The binder covered a mostly helical surface of a MarR family DNA-binding transcriptional regulator from Nocardia, taking in an exposed loop, the start of a neighbouring helix and the C-terminal end of the chain.

Target sequence: MSNDHAAQRERLAAGLLSYGASFAELGRRFAAELGVHSTDAFALLEIASAESLGTPISPALLSKRIALTSGAMSSLLNRLEDAGYITRTREHTDRRVVTLRASAQVKERADEFFRPCNERQDAILAEYPPEILNQFETLLRRLTASLTS

Starting 67-residue minibinder: LEEIQREMNELYERASRGEATEEELEEIGSRLFALFREASGEDKEQLLRMIFVVSLTYDDVRDAARQ

Computed backbone of the complex, before any changes:
């Protein structure tokens, strides 16, 4: 193997860019499935992901994650709420605290839409030892962090 | 950074109303990318997030023009 890390870096960057573009295209198709704008679908996926991890996201934090001002975020959330795709939950201990959840309808449609891709990716991951996958996760985290230093 | 984020958000809102062009989104995307290349730290991270939103919005505007 060549010790030319510049060439290796360029090949990895190209692969990661290709993966990201493909994922964004899949997200666009999901948005079309729901009849929403692509950014709306991205926001929905962020909301659903945060909920599934047990840490439902607030509008303020979501605004930071997708680089929208509070005004633009409010408009987006109103569209999603009007479509019945999200609900706002007021926290019992402080009713000024609002968190977002994806509706059961959106969760079911996302699960069905992404299932074939998820199954294919799981099959690919199953071909590799867990220690290799763990090293790859760590490498991705480190490379990503280096882009913002 | 605050200035270009405001510009990006205004264009995003216009696009959601069908009032933006592909050319406007390409122009701001180019400016964001130029800033991204020179930025560091939190600014670079924020610029990357803005670029992602612009790319999604561009695709939406492009697809709407084909209908």
């Amino acid at each position: 193997m060549s010790n030319d890390h510049a060439a290796q870096r360029e090949r990895l960057a190209a692969g990661l860019l290709s993966y990201g573009a493909s994922f964004a295209e899949l997200g666009r198709r999901f948005a079309a499935e729901l009849g929403v704008h692509s950014t709306d679908a991205f926001a929905l996926l962020e909301i659903a992901s945060a909920e599934s991890l047990g840490t439902p996201i607030s509008p303020a934090l979501l605004s930071k994650r997708i680089a929208l001002t509070s005004g633009a975020m409010s408009s987006l959330l109103n569209r999603l709420e009007d479509a019945g795709y999200i609900t706002r939950t007021r926290e019992h201990t402080d009713r000024r605290v609002v968190t977002l959840r994806a509706s059961a309808q959106v969760k079911e449609r996302a699960d069905e839409f992404f299932r074939p891709c998820n199954e294919r990716q799981d099959a690919i991951l199953a071909e590799y030892p867990p220690e290799i996958l763990n090293q790859f996760e760590t490498l991705l985290r480190r490379l990503t962090a280096s882009l913002t230093s | 950074l605050e200035e270009i984020q405001r510009e990006m958000n205004e264009l995003y809102e216009r696009a959601s109303r069908g009032e933006a062009t592909e050319e406007e989104l390409e122009e701001i995307g180019s400016r964001l990318f130029a800033l991204f290349r020179e930025a560091s730290g939190e600014d670079k991270e924020q610029l990357l997030r803005m670029i992602f939103v612009v790319s999604l919005t561009y695709d939406d505007v492009r697809d709407a023009a084909r209908q």

Binder helix 1 lay along the target's A67–T69 loop, with N9 hydrogen bonding to its backbone and Y12 reaching across to target T39 and R79. Helix 3 ran from target T148 past R65, I66 and F42 to S38 and R28. All structures and binding outcomes here were computed by a prediction model, not measured. Each trial made swaps in the best design so far, called the parent.

## Trial 1: Q46Y

Consider Q46Y in helix 3, which left predicted binding about the same. The glutamine had only grazed target K64 and A67, whereas the tyrosine rested against A67. Binder Q5 and N9, however, lost their hydrogen bonds to the A67 backbone, perhaps cancelling the gain. The swap was not kept.

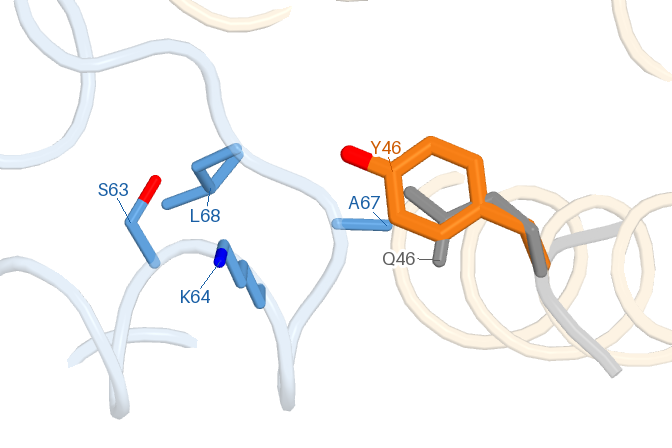
Q46Y beside target K64 and A67, with the old side chain gray, the new one orange and target residues blue. Throughout, dashed lines are the polar contacts of just the one model drawn; the text counts only contacts that most of the models share.

## Trial 2: S16M

Against the parent, S16M won on predicted affinity. The short serine in helix 1 had scarcely reached target H37 and R79. Methionine lay against H37, and binder Y12 and L56 both gained contact with target T39. A longer, flexible nonpolar side chain probably filled space that serine had left open. This variant became the parent.

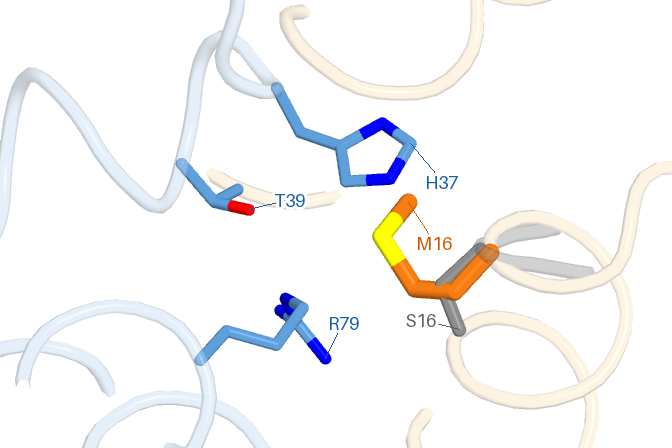
S16M with target H37, T39 and R79.

## Trial 3: Q5Y

The complex with the Q5Y variant was predicted to be tighter than the parent's. By now Q5, early in helix 1, only brushed the target loop. Tyrosine leaned on A67 and T69 and hydrogen bonded to the backbone of L68 and T69. Pairing a broad ring with a polar tip apparently outweighed losses elsewhere, including the salt bridge from binder D63 to target R28. Q5Y was carried forward.

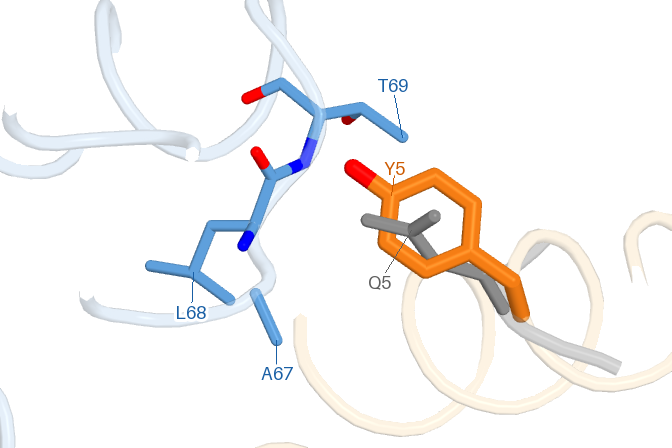
Q5Y beside target A67, L68 and T69.

## Trial 4: Y5V

Judged against the parent, the Y5V variant's modelled hold on the target was looser. Valine made only glancing contact with target T69, the tyrosine's hydrogen bonds were gone, and binder N9 lost its bond to the target A67 backbone. The position seemed to need reach and a polar group, so Y5 stayed.

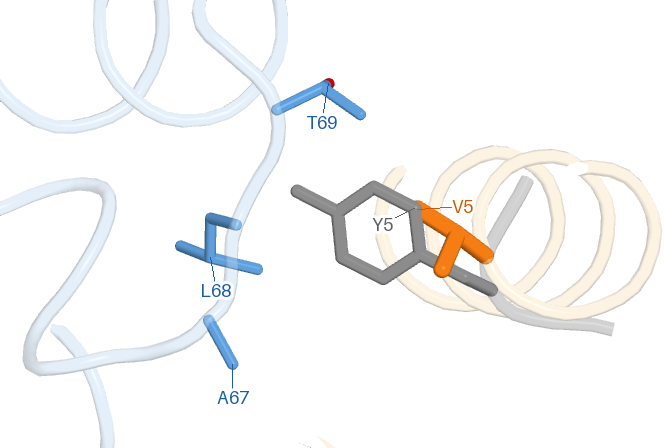
Y5V with target A67, L68 and T69.

## Trial 5: N9M/L56F

The pair N9M/L56F worsened predicted binding greatly. In helix 1, methionine still touched target L68 and T69 but could not replace the asparagine's hydrogen bonds to the loop backbone, and binder Y12 lost its bond to target R79. In helix 3, phenylalanine met target S38, T39 and F42, just as leucine had. The lost bonds point toward N9M, although the swaps were not tested separately.

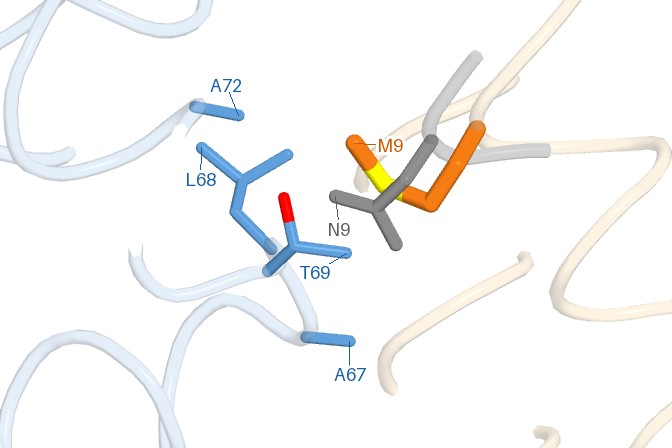
N9M among target A67, L68, T69 and A72.

## Trial 6: N9Q

Against the parent, N9Q lost on predicted affinity. Glutamine preserved the amide and its hydrogen bonds to the backbone of target A67 and T69, yet binder Y12 and M16 both lost contact with target R79. The extra methylene may have shifted helix 1 enough to disturb these more distant contacts. N9 was retained.

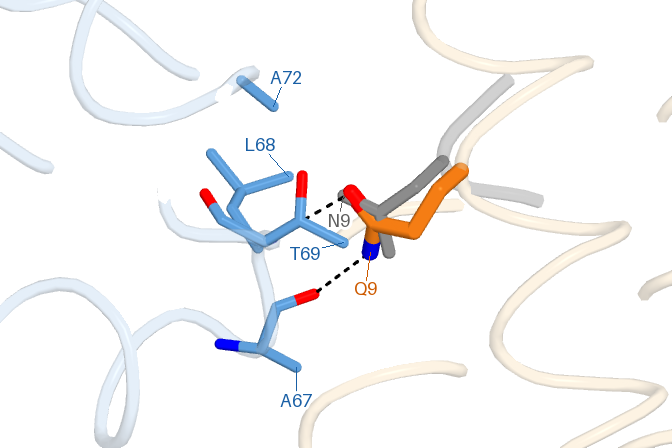
N9Q among target A67, L68, T69 and A72.

## Trial 7: D59Q

The D59Q complex was computed to be about as tight as the parent's. Glutamine, late in helix 3, stayed against target R28 but gave up the aspartate's salt bridge. Binder D63 formed one with R28 instead, which may explain why the charge at 59 was dispensable. The parent was unchanged.

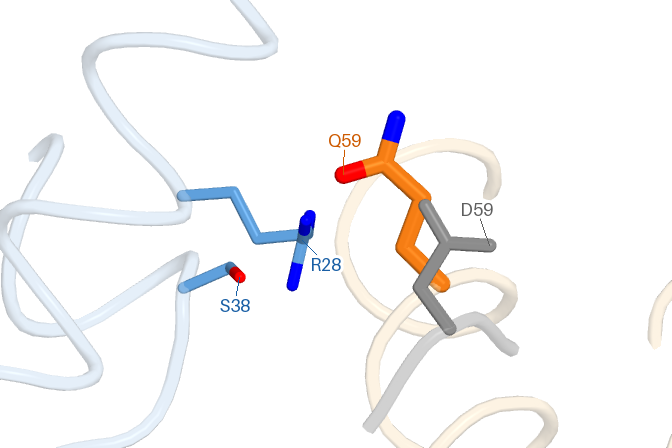
D59Q near target R28 and S38.

## Trial 8: E13D

Compared with the parent, E13D had a looser predicted grip. The glutamate in helix 1 had rested on target A72, which aspartate could hardly reach. Since the charge was conserved and no other contact changed, side-chain length was the likely cause. E13 stayed.

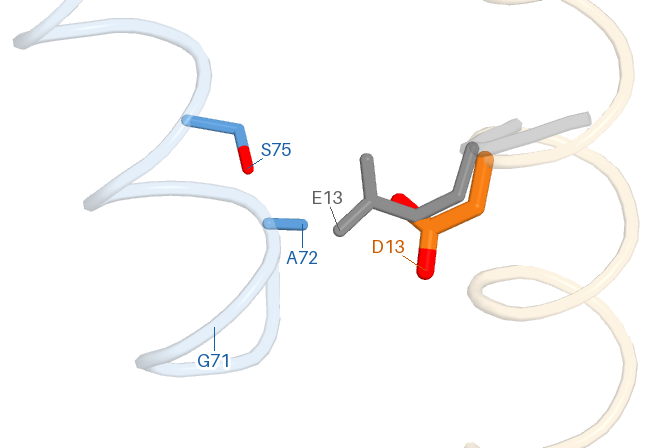
E13D facing target G71, A72 and S75.

## Trial 9: D60N

Consider D60N, which sharply weakened modelled binding. The aspartate in helix 3 had hydrogen bonded to both the backbone and the side chain of target S38. Asparagine kept only the backbone bond and settled against H37. S38 sits at the start of a helix, where exposed backbone NH groups and a serine hydroxyl would suit a carboxylate, so even a neutral group of the same size was plausibly a poor substitute.

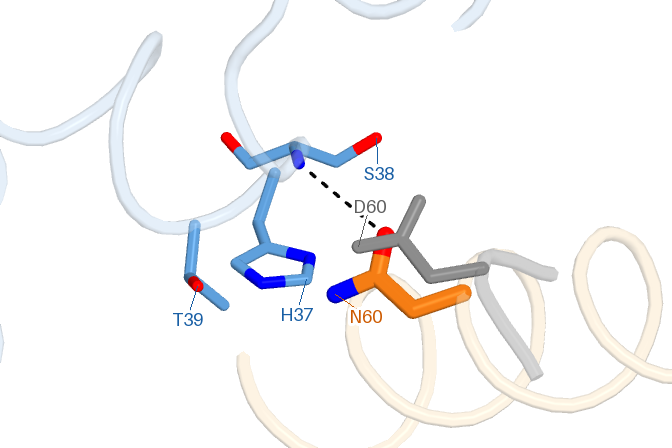
D60N beside target H37, S38 and T39.

## Trial 10: F52R/D59G

Against the parent, F52R/D59G came out ahead on predicted affinity. Arginine, midway along helix 3, preserved the phenylalanine's contact with target F42 and added a hydrogen bond to the R65 backbone. Glycine largely withdrew from target R28, while binder D63 took over the salt bridge and V53 gained contact with target L68. Arginine's nonpolar stem and polar tip offer an attractive explanation, but neither swap was isolated. Both entered the parent.

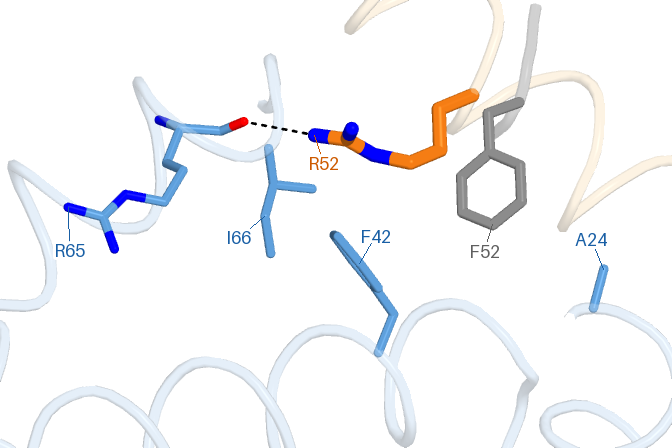
F52R with target F42, R65 and I66.

## Trial 11: T57L

The complex with T57L was predicted to hold about as tightly as the parent's. Leucine in helix 3 pressed against target T39, which threonine had only skimmed, but binder Y12 lost its hydrogen bond to that same residue. This looked like an even trade, and the swap was left behind.

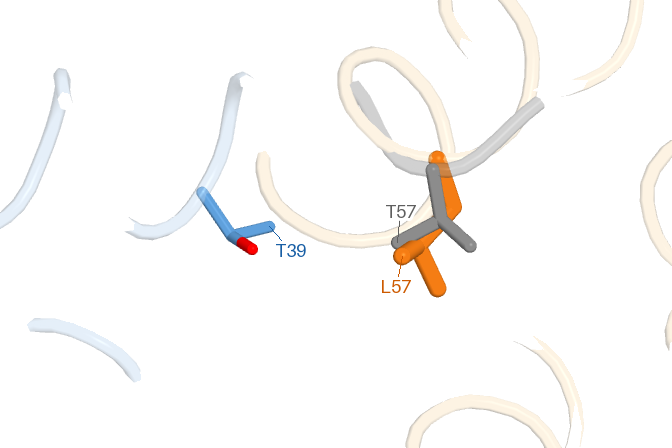
T57L next to target T39.

## Trial 12: Y5L/D60M

Judged against the parent, the computed hold of Y5L/D60M was far looser. Leucine still touched target A67 but made no hydrogen bonds to the loop. Methionine lay against target H37, abandoning the aspartate's bonds to S38. Both swaps replaced polar anchors with nonpolar contact, and the earlier single swaps suggest that both contributed.

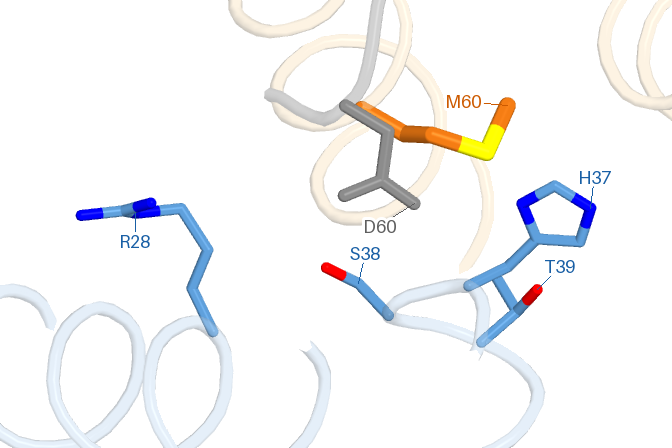
D60M with target R28, H37, S38 and T39.

## Trial 13: E13A/L56A

Next came E13A/L56A, which greatly reduced predicted binding. Alanine at 13 lost the glutamate's packing and backbone hydrogen bond at target A72. Alanine at 56 kept target F42 but let go of S38 and T39, and binder R52 lost its bond to target R65. With both contact helices trimmed at once, the cost could not be apportioned.

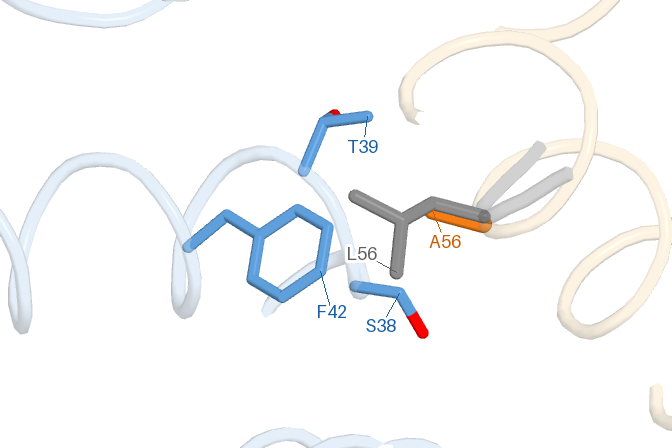
L56A facing target S38, T39 and F42.

## Trial 14: K44W

Against the parent, K44W fell behind on expected affinity. The lysine near the start of helix 3 had touched target T148, and tryptophan touched both L147 and T148. The contacts do not explain the loss, but extra bulk at this edge brought no benefit, and K44 remained.

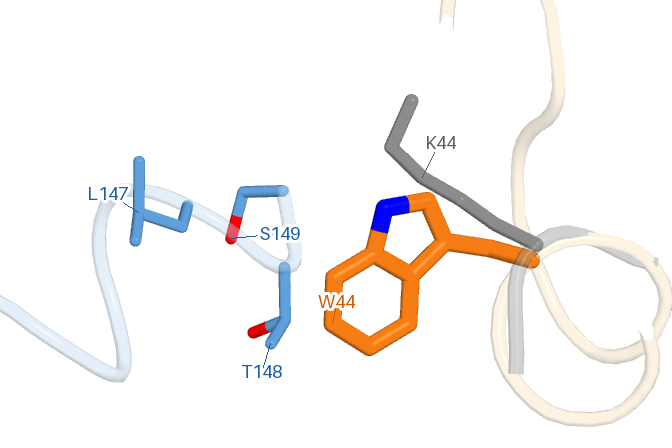
K44W near target L147, T148 and S149.

## Trial 15: D60L

The D60L complex was modelled as much less tight than the parent's. Leucine rested on target H37 and had no polar group to offer S38, while binder Y12 lost its hydrogen bond to target T39. As with asparagine and methionine, contact with H37 apparently could not make up for the missing carboxylate.

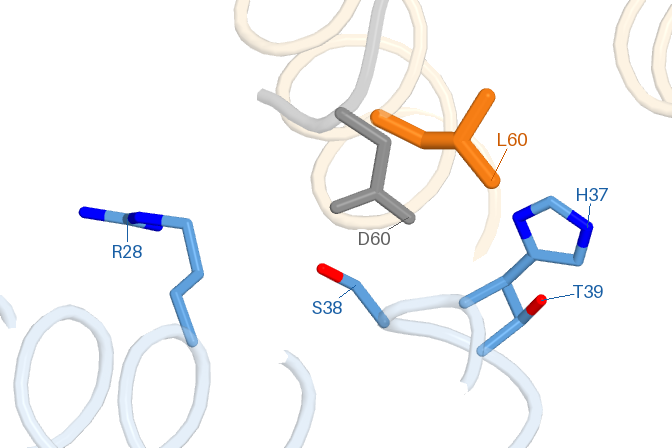
D60L with target R28, H37, S38 and T39.

## Trial 16: R52F/L56A

Relative to the parent, R52F/L56A had a looser predicted hold. Restoring phenylalanine kept the contact with target F42 but removed the hydrogen bond to the R65 backbone. Alanine at 56 lost F42 and only just reached target S38 and T39. Either loss could have mattered, and the parent kept R52 and L56.

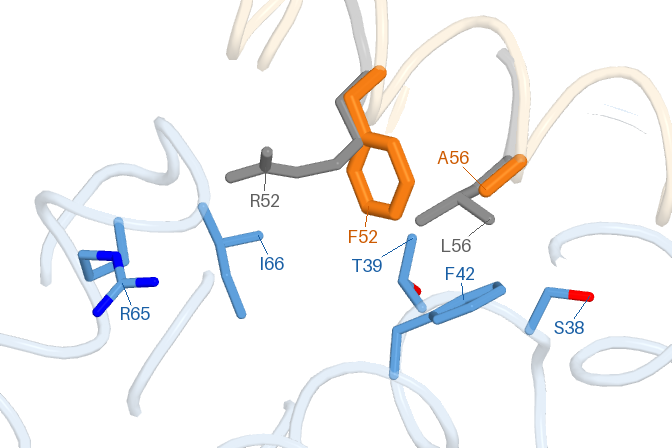
R52F/L56A with target S38, T39, F42, R65 and I66.

## Trial 17: N9R/D63E

Consider N9R/D63E, which made predicted binding far worse. In the parent, N9 bonded to the target loop and D63, late in helix 3, paired with target R28. The variant could not be placed reliably, so its contacts are unknown. A long, charged arginine may not have fitted where even glutamine did worse, though a role for D63E cannot be excluded.

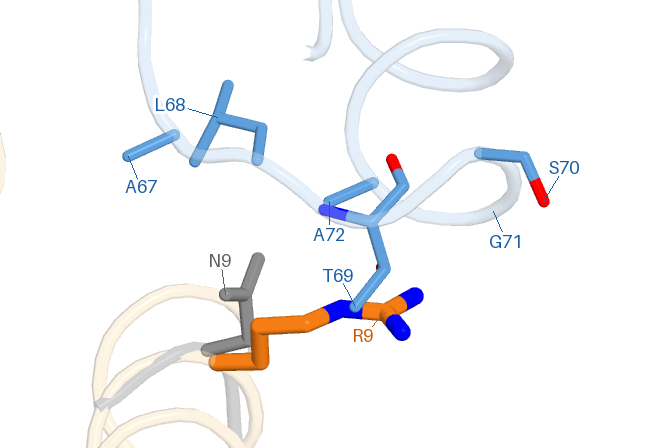
N9R, with the variant laid onto the parent's pose, beside target A67 through A72.

## Trial 18: R49K/G59F

Against the parent, R49K/G59F roughly tied on predicted affinity. In helix 3, lysine lay against target R65 much as arginine had. Phenylalanine gained contact with target R28, but binder D63 lost its salt bridge there and Y12 its bond to target T39. Gains and losses may have balanced, and neither swap was kept.

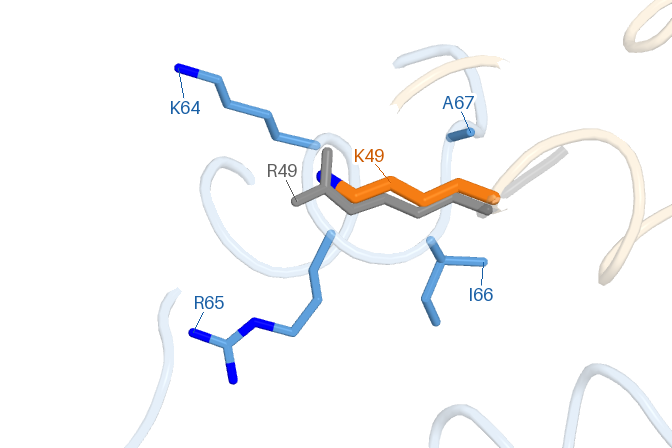
R49K beside target K64, R65, I66 and A67.

## Trial 19: F36K/L56G

The complex with F36K/L56G was predicted to be far weaker than the parent's. F36 in helix 2 had only grazed target L147, and lysine found no lasting contact. Glycine surrendered nearly all of the leucine's contact with target S38, T39 and F42. Glycine also tends to destabilize helices, and a charge at 36 might have disturbed the binder's own packing, so either swap could have contributed.

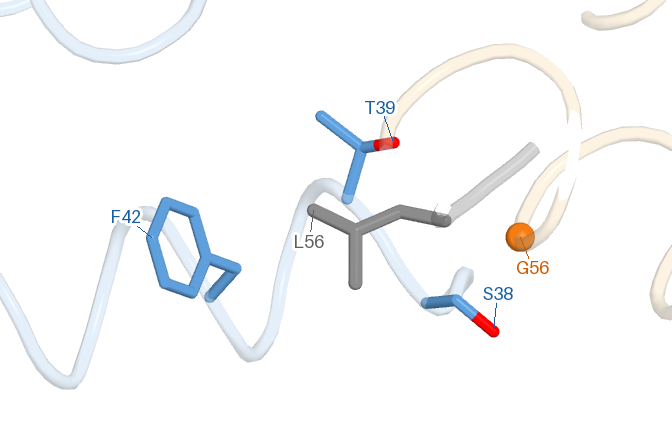
L56G facing target S38, T39 and F42.

## What this target wants

The best design carried Q5Y/S16M/F52R/D59G, and its predicted binding was far better than that of the starting design.

Final sequence: LEEIYREMNELYERAMRGEATEEELEEIGSRLFALFREASGEDKEQLLRMIRVVSLTYGDVRDAARQ

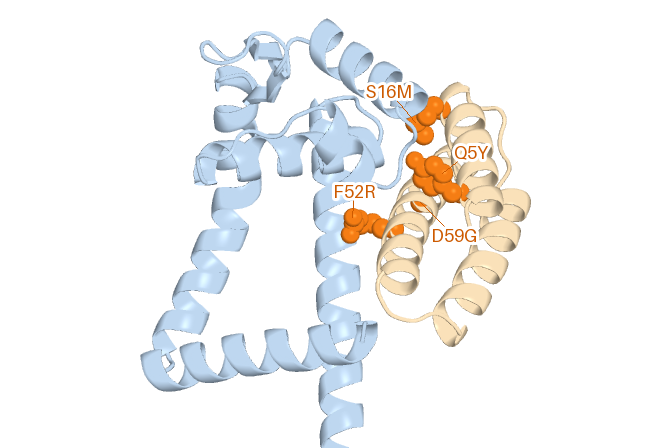
The final complex, with the target pale blue, the binder pale orange and side chains that differ from the start as orange spheres.

The predictions favored two precisely fitted polar anchors. One was the target's A67–T69 loop, whose backbone took hydrogen bonds from a tyrosine at binder position 5 and an asparagine at 9. The other was target S38, held by an aspartate at 60. Every variant that replaced one of these residues fared worse, even with swaps as conservative as N9Q and D60N.

Around the anchors, the predictions favored side chains with enough reach: glutamate at 13 against target A72, and methionine at 16 against H37. Leucine at 56 over target S38, T39 and F42, and arginine at 52 between F42 and the R65 backbone, also appeared preferable, though both were tested only in paired swaps. Binder Y12 bridged target T39 and R79 but was never varied.

Binder positions 46, 49, 57 and 59 tolerated the swaps tried. The changes to avoid, by these predictions, were trading the anchors' hydrogen bonds for nonpolar contact, lengthening residue 9, shortening 13 or probably 56, and placing tryptophan at 44.